The target is a bacterial HTH arsR-type domain-containing protein.

Target sequence: MVDIKEFNADRLETAANMLKAIAHPMRIAILKHLEGGKKLTVTEIHELLGIEQSTTSHHLGILKDKGVLCSKRDGKNTYYNLKYDILSQIVECLSKCTCD

Starting minibinder sequence: SNPENAALIVRYLNAIPEAWRKGKSKTLIELLESFADYSEEMAKNGGDPKRMEEIFRKYERRADELIAQLN

Predicted structure:
């Protein structure tokens, strides 16, 4: 059971910002395509979504900046993947976590 | 510590994966937004028990509404 009394204001604000980053229809669609440990490039994701690559890159940047995604460059391509599953990320930010 | 606050957080944490699995994208977005708003308001009002109680009751009702949409 999570004990919210042990959270300080900074951790609550960090969790809120991550939740706001996830709470977008396009970003949820991106996250669903990355489920199951998938690693995808910007090109693959924008084609799956049927939207422009620049828009896709923008959303990926937001998710990465808020700690939802990791990226790794491999040759000419940059691959994105989920850092953790979404529930675990939220729980980690709300508990006594390492989000110093 | 308020066991009711912990219970409300658990309710959000259970509802979010359910909305995700069921493909209820609108409800999922609203759950995420509501939980974010709850977290932010509680952060701003730490140390004010009356205000924290008002915030809790507001989001308890909102969570009830959203969870009902999953059925």
């Amino acid at each position: 059971m999570v004990d919210i009394k042990e959270f300080n204001a900074d951790r609550l604000e960090t969790a809120a910002n991550m939740l706001k980053a996830i709470a977008h229809p396009m970003r949820i669609a991106i996250l669903k395509h990355l489920e199951g440990g998938k690693k995808l490039t910007v090109t693959e994701i924008h084609e799956l979504l049927g939207i422009e690559q620049s828009t896709t890159s923008h959303h990926l940047g937001i998710l990465k900046d808020k700690g939802v995604l990791c990226s790794k460059r491999d040759g000419k391509n940059t691959y994105y993947n989920l850092k953790y599953d979404i529930l675990s990320q939220i729980v980690e930010c709300l508990s006594k976590c390492t989000c110093d | 510590s308020n066991p009711e606050n912990a219970a409300l957080i658990v309710r959000y944490l259970n509802a979010i994966p359910e909305a995700w699995r069921k493909g209820k994208s609108k409800t999922l977005i609203e759950l995420l937004e509501s939980f974010a708003d709850y977290s932010e308001e509680m952060a701003k009002n730490g140390g004010d028990p009356k205000r924290m109680e008002e915030i809790f009751r507001k989001y308890e009702r909102r969570a009830d509404e959203l969870i009902a949409q999953l059925n």

Every structure and binding outcome here comes from prediction, not measurement.

## Step 1: Pro17Ala

Predicted binding verdict, Pro17Ala in the binder: greatly improved. Both residues rest against target Leu87 from helix 1, and the only contact gained is between binder Ser1 and target Glu6. The contacts explain little, but proline cannot donate a backbone hydrogen bond, so removing it may relax the helix. Ala17 is carried forward.

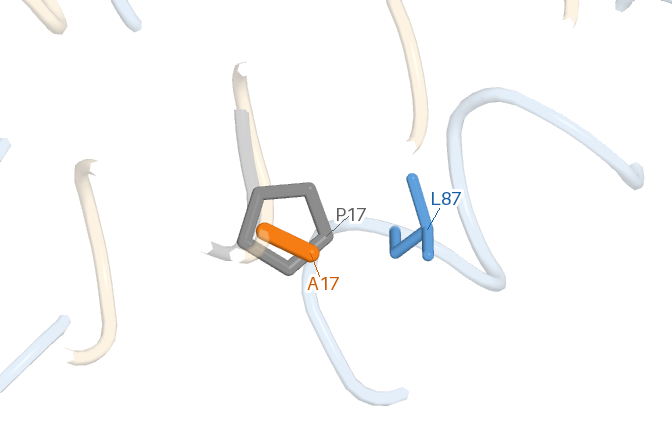
Pro17Ala beside target Leu87, with the old side chain gray, the new one orange and the target's residues blue. Only one of the repeated predictions is pictured each time, with dashes for its possible hydrogen bonds; the text follows the consensus of the predictions, so the two can differ.

## Step 2: Ala6Ile and Ala36Tyr

Modelled binding to the target after Ala6Ile and Ala36Tyr: sharply reduced. No reliable pose emerges. Binder Ala6 only grazes the target, whereas Ala36, in helix 2, nestles against target Ala16, Leu19 and Lys20. Tyrosine probably overfills that space, though the two replacements cannot be separated. Neither is kept.

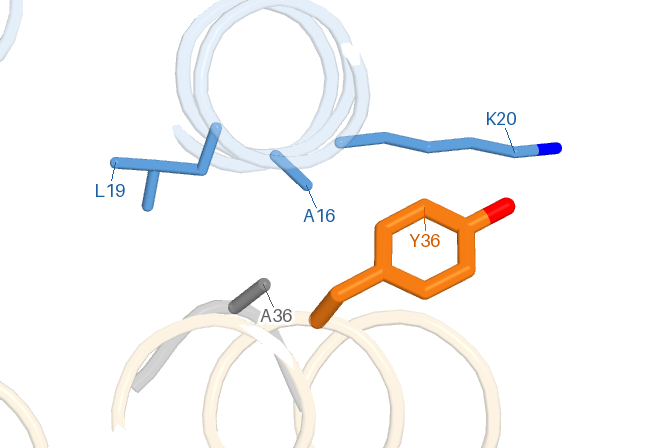
Ala36Tyr with target Ala16, Leu19 and Lys20.

## Step 3: Phe35Arg

Bottom line on Phe35Arg: much poorer predicted binding. The phenylalanine in binder helix 2 lies against target Leu19 and Leu94, while the arginine variant cannot be placed with confidence. Burying a charge among leucines is the likely cost. Phe35 stays.

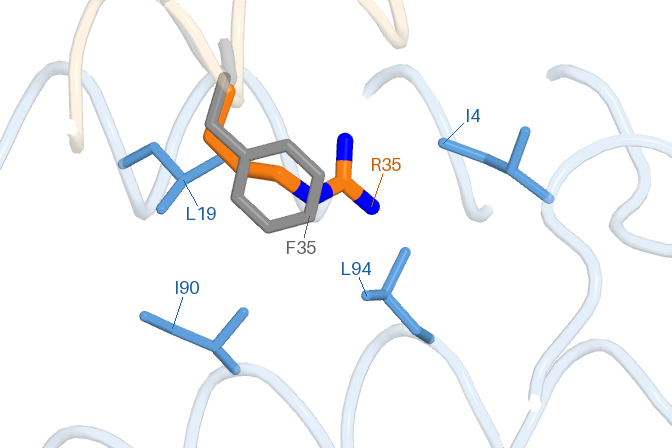
Phe35Arg laid onto the earlier pose, with target Ile4, Leu19, Ile90 and Leu94.

## Step 4: Asn2Leu and Ala36Ile

With Asn2Leu and Ala36Ile, computed binding suffers badly. Binder loop residue 2 trades a backbone hydrogen bond to target Asp3 for contact with Phe7. Ile36 keeps alanine's partners, but the binder shifts and its Ala43 leaves target Ala9. The branched side chain may wedge helix 2 away, although the lost hydrogen bond could also matter. Both are dropped.

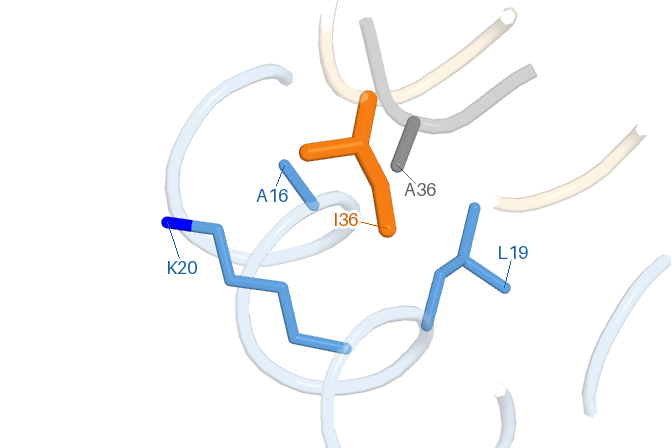
Ala36Ile with target Ala16, Leu19 and Lys20.

## Step 5: Leu13Trp and Glu18Arg

Predicted verdict on Leu13Trp and Glu18Arg in binder helix 1: improved binding. Leu13 touches target Leu87 and Ile90, and tryptophan extends to Val91 and Leu94 as the pose shifts. Residue 18 has no lasting target contact in either form. Wider hydrophobic coverage is a plausible cause, but the charge reversal may contribute. Both are carried forward.

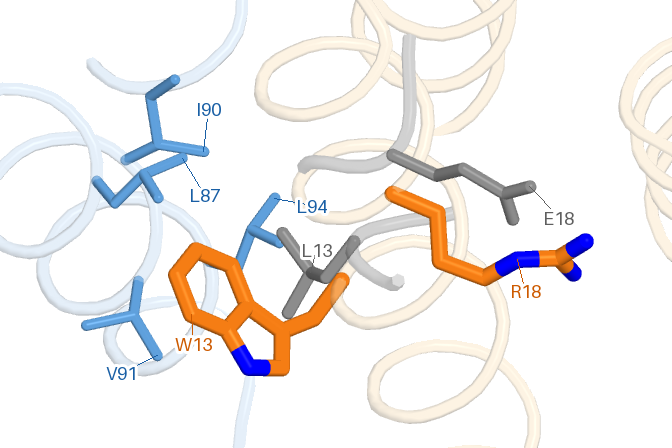
Leu13Trp and Glu18Arg with target Leu87, Ile90, Val91 and Leu94.

## Step 6: Trp13Leu and Gly46Leu

Expected binding to the target after Trp13Leu and Gly46Leu: improved. Back as leucine, binder residue 13 retains only target Ile90. In the loop after helix 2, where glycine made no consistent contact, Leu46 reaches target Phe7, Asn8, Ala9 and Leu12. This new patch probably outweighs the coverage given up, though neither replacement is tested alone. Both join the best design so far.

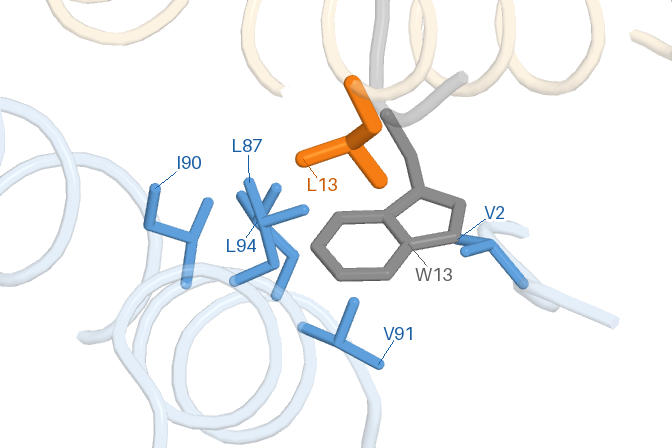
Trp13Leu with target Val2, Leu87, Ile90, Val91 and Leu94.

## Step 7: Asn5Leu and Ala36Ile

Bottom line on Asn5Leu and Ala36Ile: much poorer modelled binding. In helix 1, Leu5 meets target Val2 and Phe7, where asparagine only brushed Phe7. Ile36 again keeps alanine's partners, but binder Ile29 loses target Ala23 and binder Ser39 loses target Ala16. Crowding at position 36 is the recurring suspect. Neither is kept.

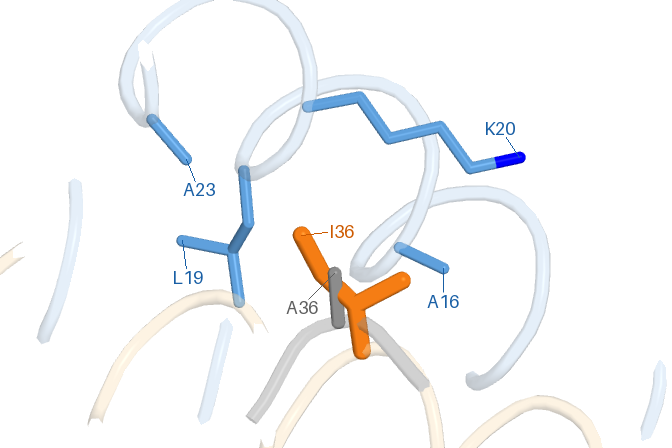
Ala36Ile with target Ala16, Leu19, Lys20 and Ala23.

## Step 8: Gly23Tyr

On the matter of Gly23Tyr, predicted binding is essentially unaffected. The binder's loop glycine hardly reaches target Lys32, while tyrosine leans on it. Contact with a flexible, probably exposed lysine seems to be worth little. Gly23 stays.

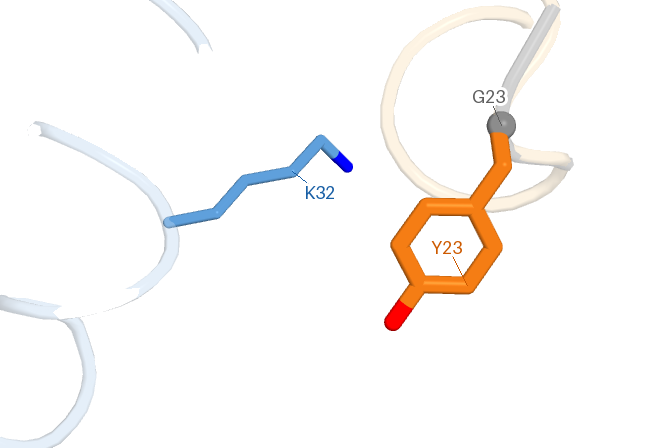
Gly23Tyr beside target Lys32.

## Step 9: Ser1Trp and Leu13Tyr

Computed binding verdict, Ser1Trp and Leu13Tyr in the binder: worsened. Residue 1 only skims the target in either form. Tyr13 exchanges target Ile90 for Val91 and Leu94, and its hydroxyl may suit this nonpolar surface poorly, though Trp1 could share the blame. Both are dropped.

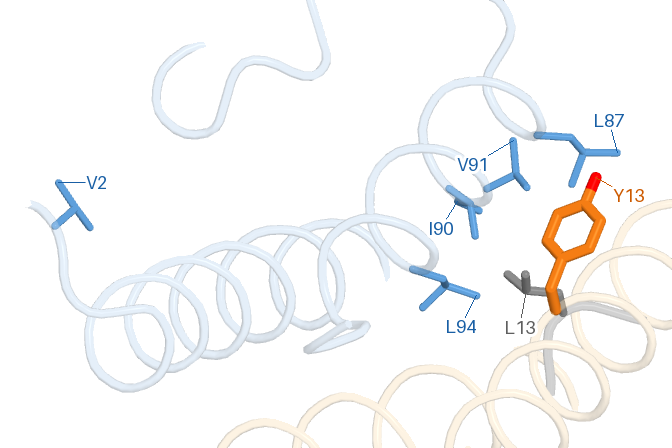
Leu13Tyr with target Val2, Leu87, Ile90, Val91 and Leu94.

## Step 10: Ile9Tyr and Leu28Tyr

Predicted binding to the target after Ile9Tyr and Leu28Tyr: greatly reduced. In helix 1, Tyr9 keeps target Ile4 and Phe7 and adds Leu12 and Leu94. In helix 2, residue 28 still meets target Ile28. These contacts do not explain the decline, which might reflect excess bulk or buried hydroxyls. The best design so far stands.

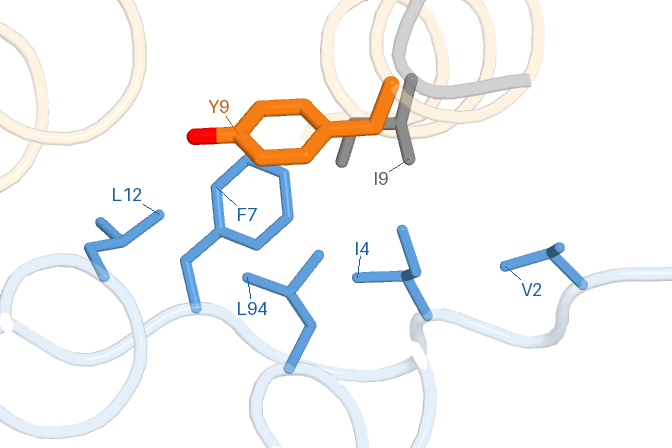
Ile9Tyr with target Val2, Ile4, Phe7, Leu12 and Leu94.

## Step 11: Trp20Ala

Bottom line on Trp20Ala: far poorer expected binding. From helix 1, tryptophan spans target Ile28, Leu31, Lys32, Glu35 and Ile86, with a hydrogen bond to Glu35 and a backbone hydrogen bond to Lys32. Alanine yields no trustworthy pose, presumably because a methyl group cannot fill this site. Trp20 stays.

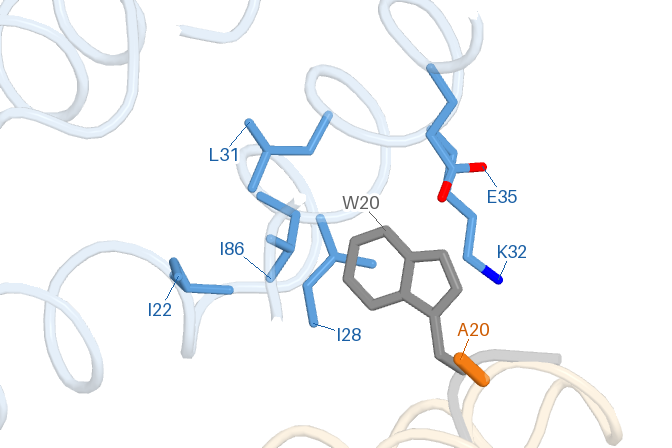
Trp20Ala laid onto the earlier pose, with target Ile28, Leu31, Lys32, Glu35 and Ile86.

## Step 12: Leu13Phe and Trp20Ala

With Leu13Phe and Trp20Ala, modelled binding suffers severely. The binder's placement is again uncertain, so whether Phe13 keeps leucine's contact with target Ile90 is unknown. Trp20Ala alone is enough for such a loss, and phenylalanine does not rescue it. Neither is kept.

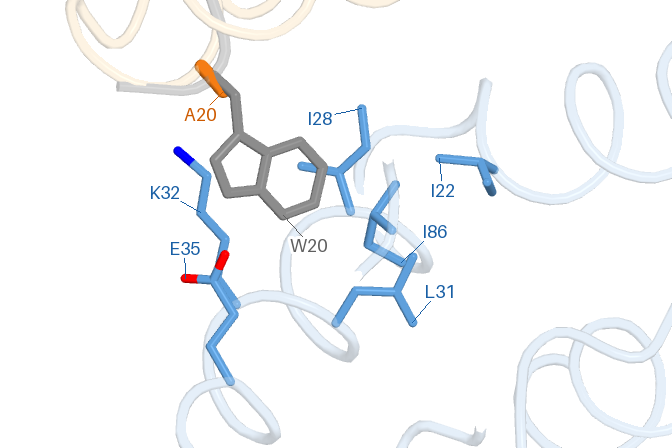
Trp20Ala in this variant, overlaid on the earlier pose near target Ile28, Leu31, Lys32, Glu35 and Ile86.

## Step 13: Ala17Gly and Phe35Met

Predicted binding verdict, Ala17Gly and Phe35Met in the binder: about steady. Gly17 lets go of target Leu87, and Met35 holds target Leu19 but loses Ile90 and Leu94. This suggests that position 35 accepts another hydrophobic side chain, and that step 1 owed more to removing proline than to alanine's contact. Ala17 and Phe35 stay.

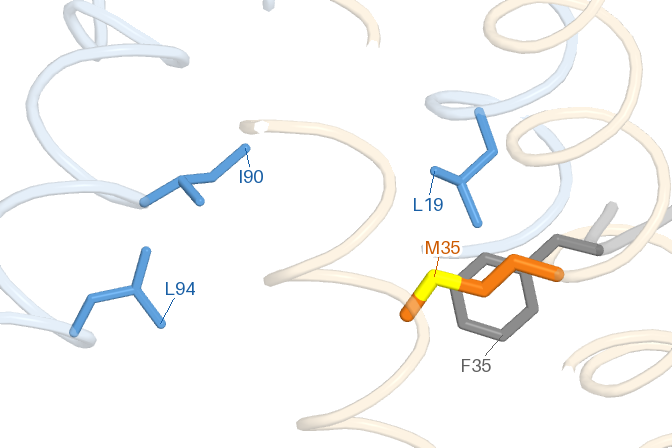
Phe35Met with target Leu19, Ile90 and Leu94.

## Step 14: Trp20Tyr

Computed binding to the target after Trp20Tyr: sharply reduced. Tyrosine still touches target Lys32 and hydrogen-bonds to Glu35, but loses Ile28, Leu31, Ile86 and the backbone bond to Lys32. An aromatic hydrogen bond donor is apparently not enough without the indole's hydrophobic reach. Trp20 stays.

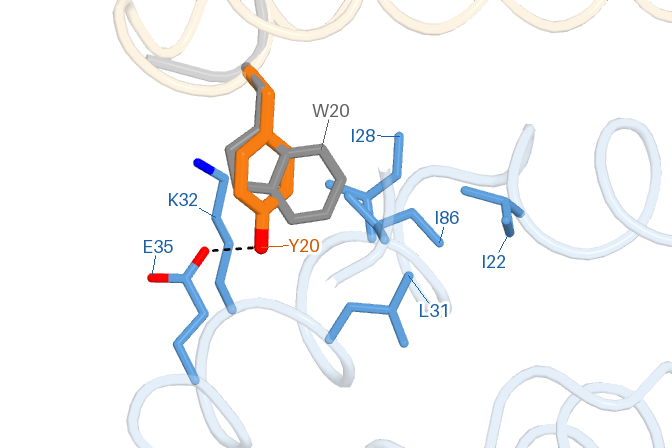
Trp20Tyr with target Ile28, Leu31, Lys32, Glu35 and Ile86.

## Step 15: Ala6Leu and Leu32Gly

Bottom line on Ala6Leu and Leu32Gly: much poorer predicted binding. Binder Leu6 engages target Ile4 and Phe7, where alanine scarcely reached Ile4. In helix 2, Leu32 sits against target Ile22 and Ala23, whereas glycine only grazes Leu19 and Ala23, and the pose moves. A cavity and a less stable helix probably outweigh the added contacts. Both are dropped.

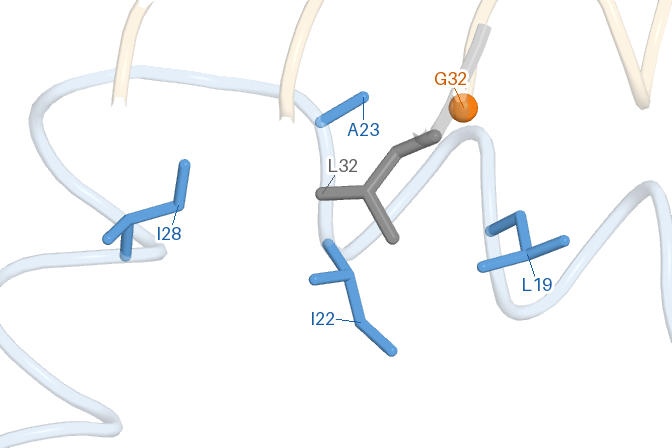
Leu32Gly with target Leu19, Ile22, Ala23 and Ile28.

## Step 16: Ser1Tyr

On the matter of Ser1Tyr, modelled binding suffers. The binder's terminal serine lightly brushes target Ile4 and Lys5, while tyrosine rests on Ile4 and hydrogen-bonds to its backbone. The added contacts leave the decline unexplained. Ser1 stays.

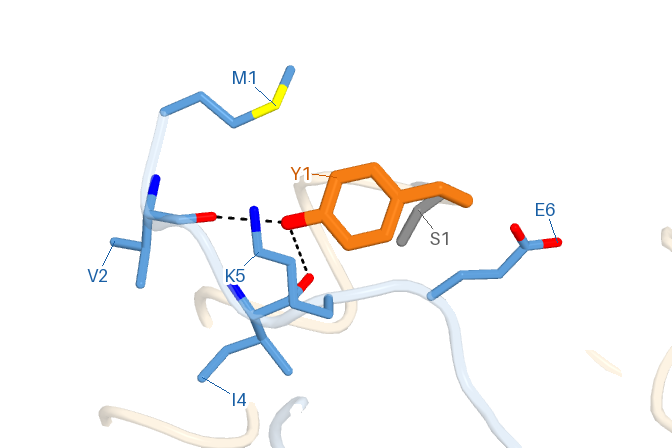
Ser1Tyr with target Met1, Val2, Ile4, Lys5 and Glu6.

## The best design and what the predictions favor

The best design overall comes from step 6: SNPENAALIVRYLNAIARAWRKGKSKTLIELLESFADYSEEMAKNLGDPKRMEEIFRKYERRADELIAQLN

It differs from the start by Pro17Ala, Glu18Arg and Gly46Leu, and is predicted to bind far better, with a confidently modelled interface.

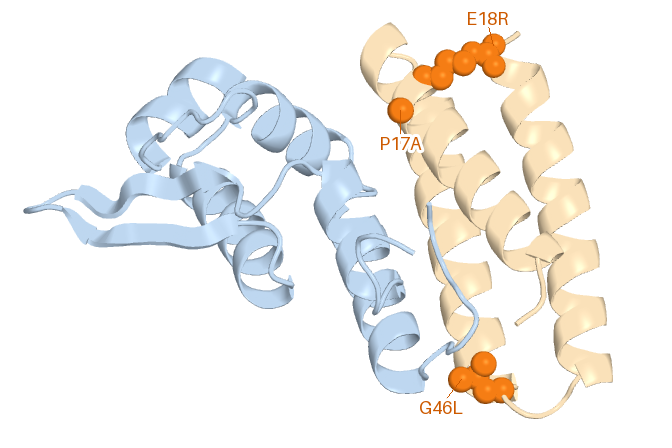
The whole final complex, target pale blue and binder pale orange, with side chains that differ from the start as orange spheres.

The predictions favor a largely hydrophobic face on two binder helices. Helix 1 needs tryptophan at 20, combining nonpolar packing with a hydrogen bond to target Glu35. It does well with alanine rather than proline at 17, isoleucine at 9, and leucine or tryptophan at 13. Helix 2 is best served by leucines at 28 and 32, a hydrophobic residue at 35 and a small one at 36. Binder Glu40, never varied, forms a salt bridge with target Lys20, and a loop leucine at 46 extends the interface to target Phe7 and its neighbors.

The clearest things to avoid are shrinking binder Trp20 and placing arginine at 35. Paired replacements also argue, less directly, against bulk at 36, glycine at 32 and tyrosines at 9 and 28. Extra contacts near the binder's N-terminus are no guarantee of better predicted binding.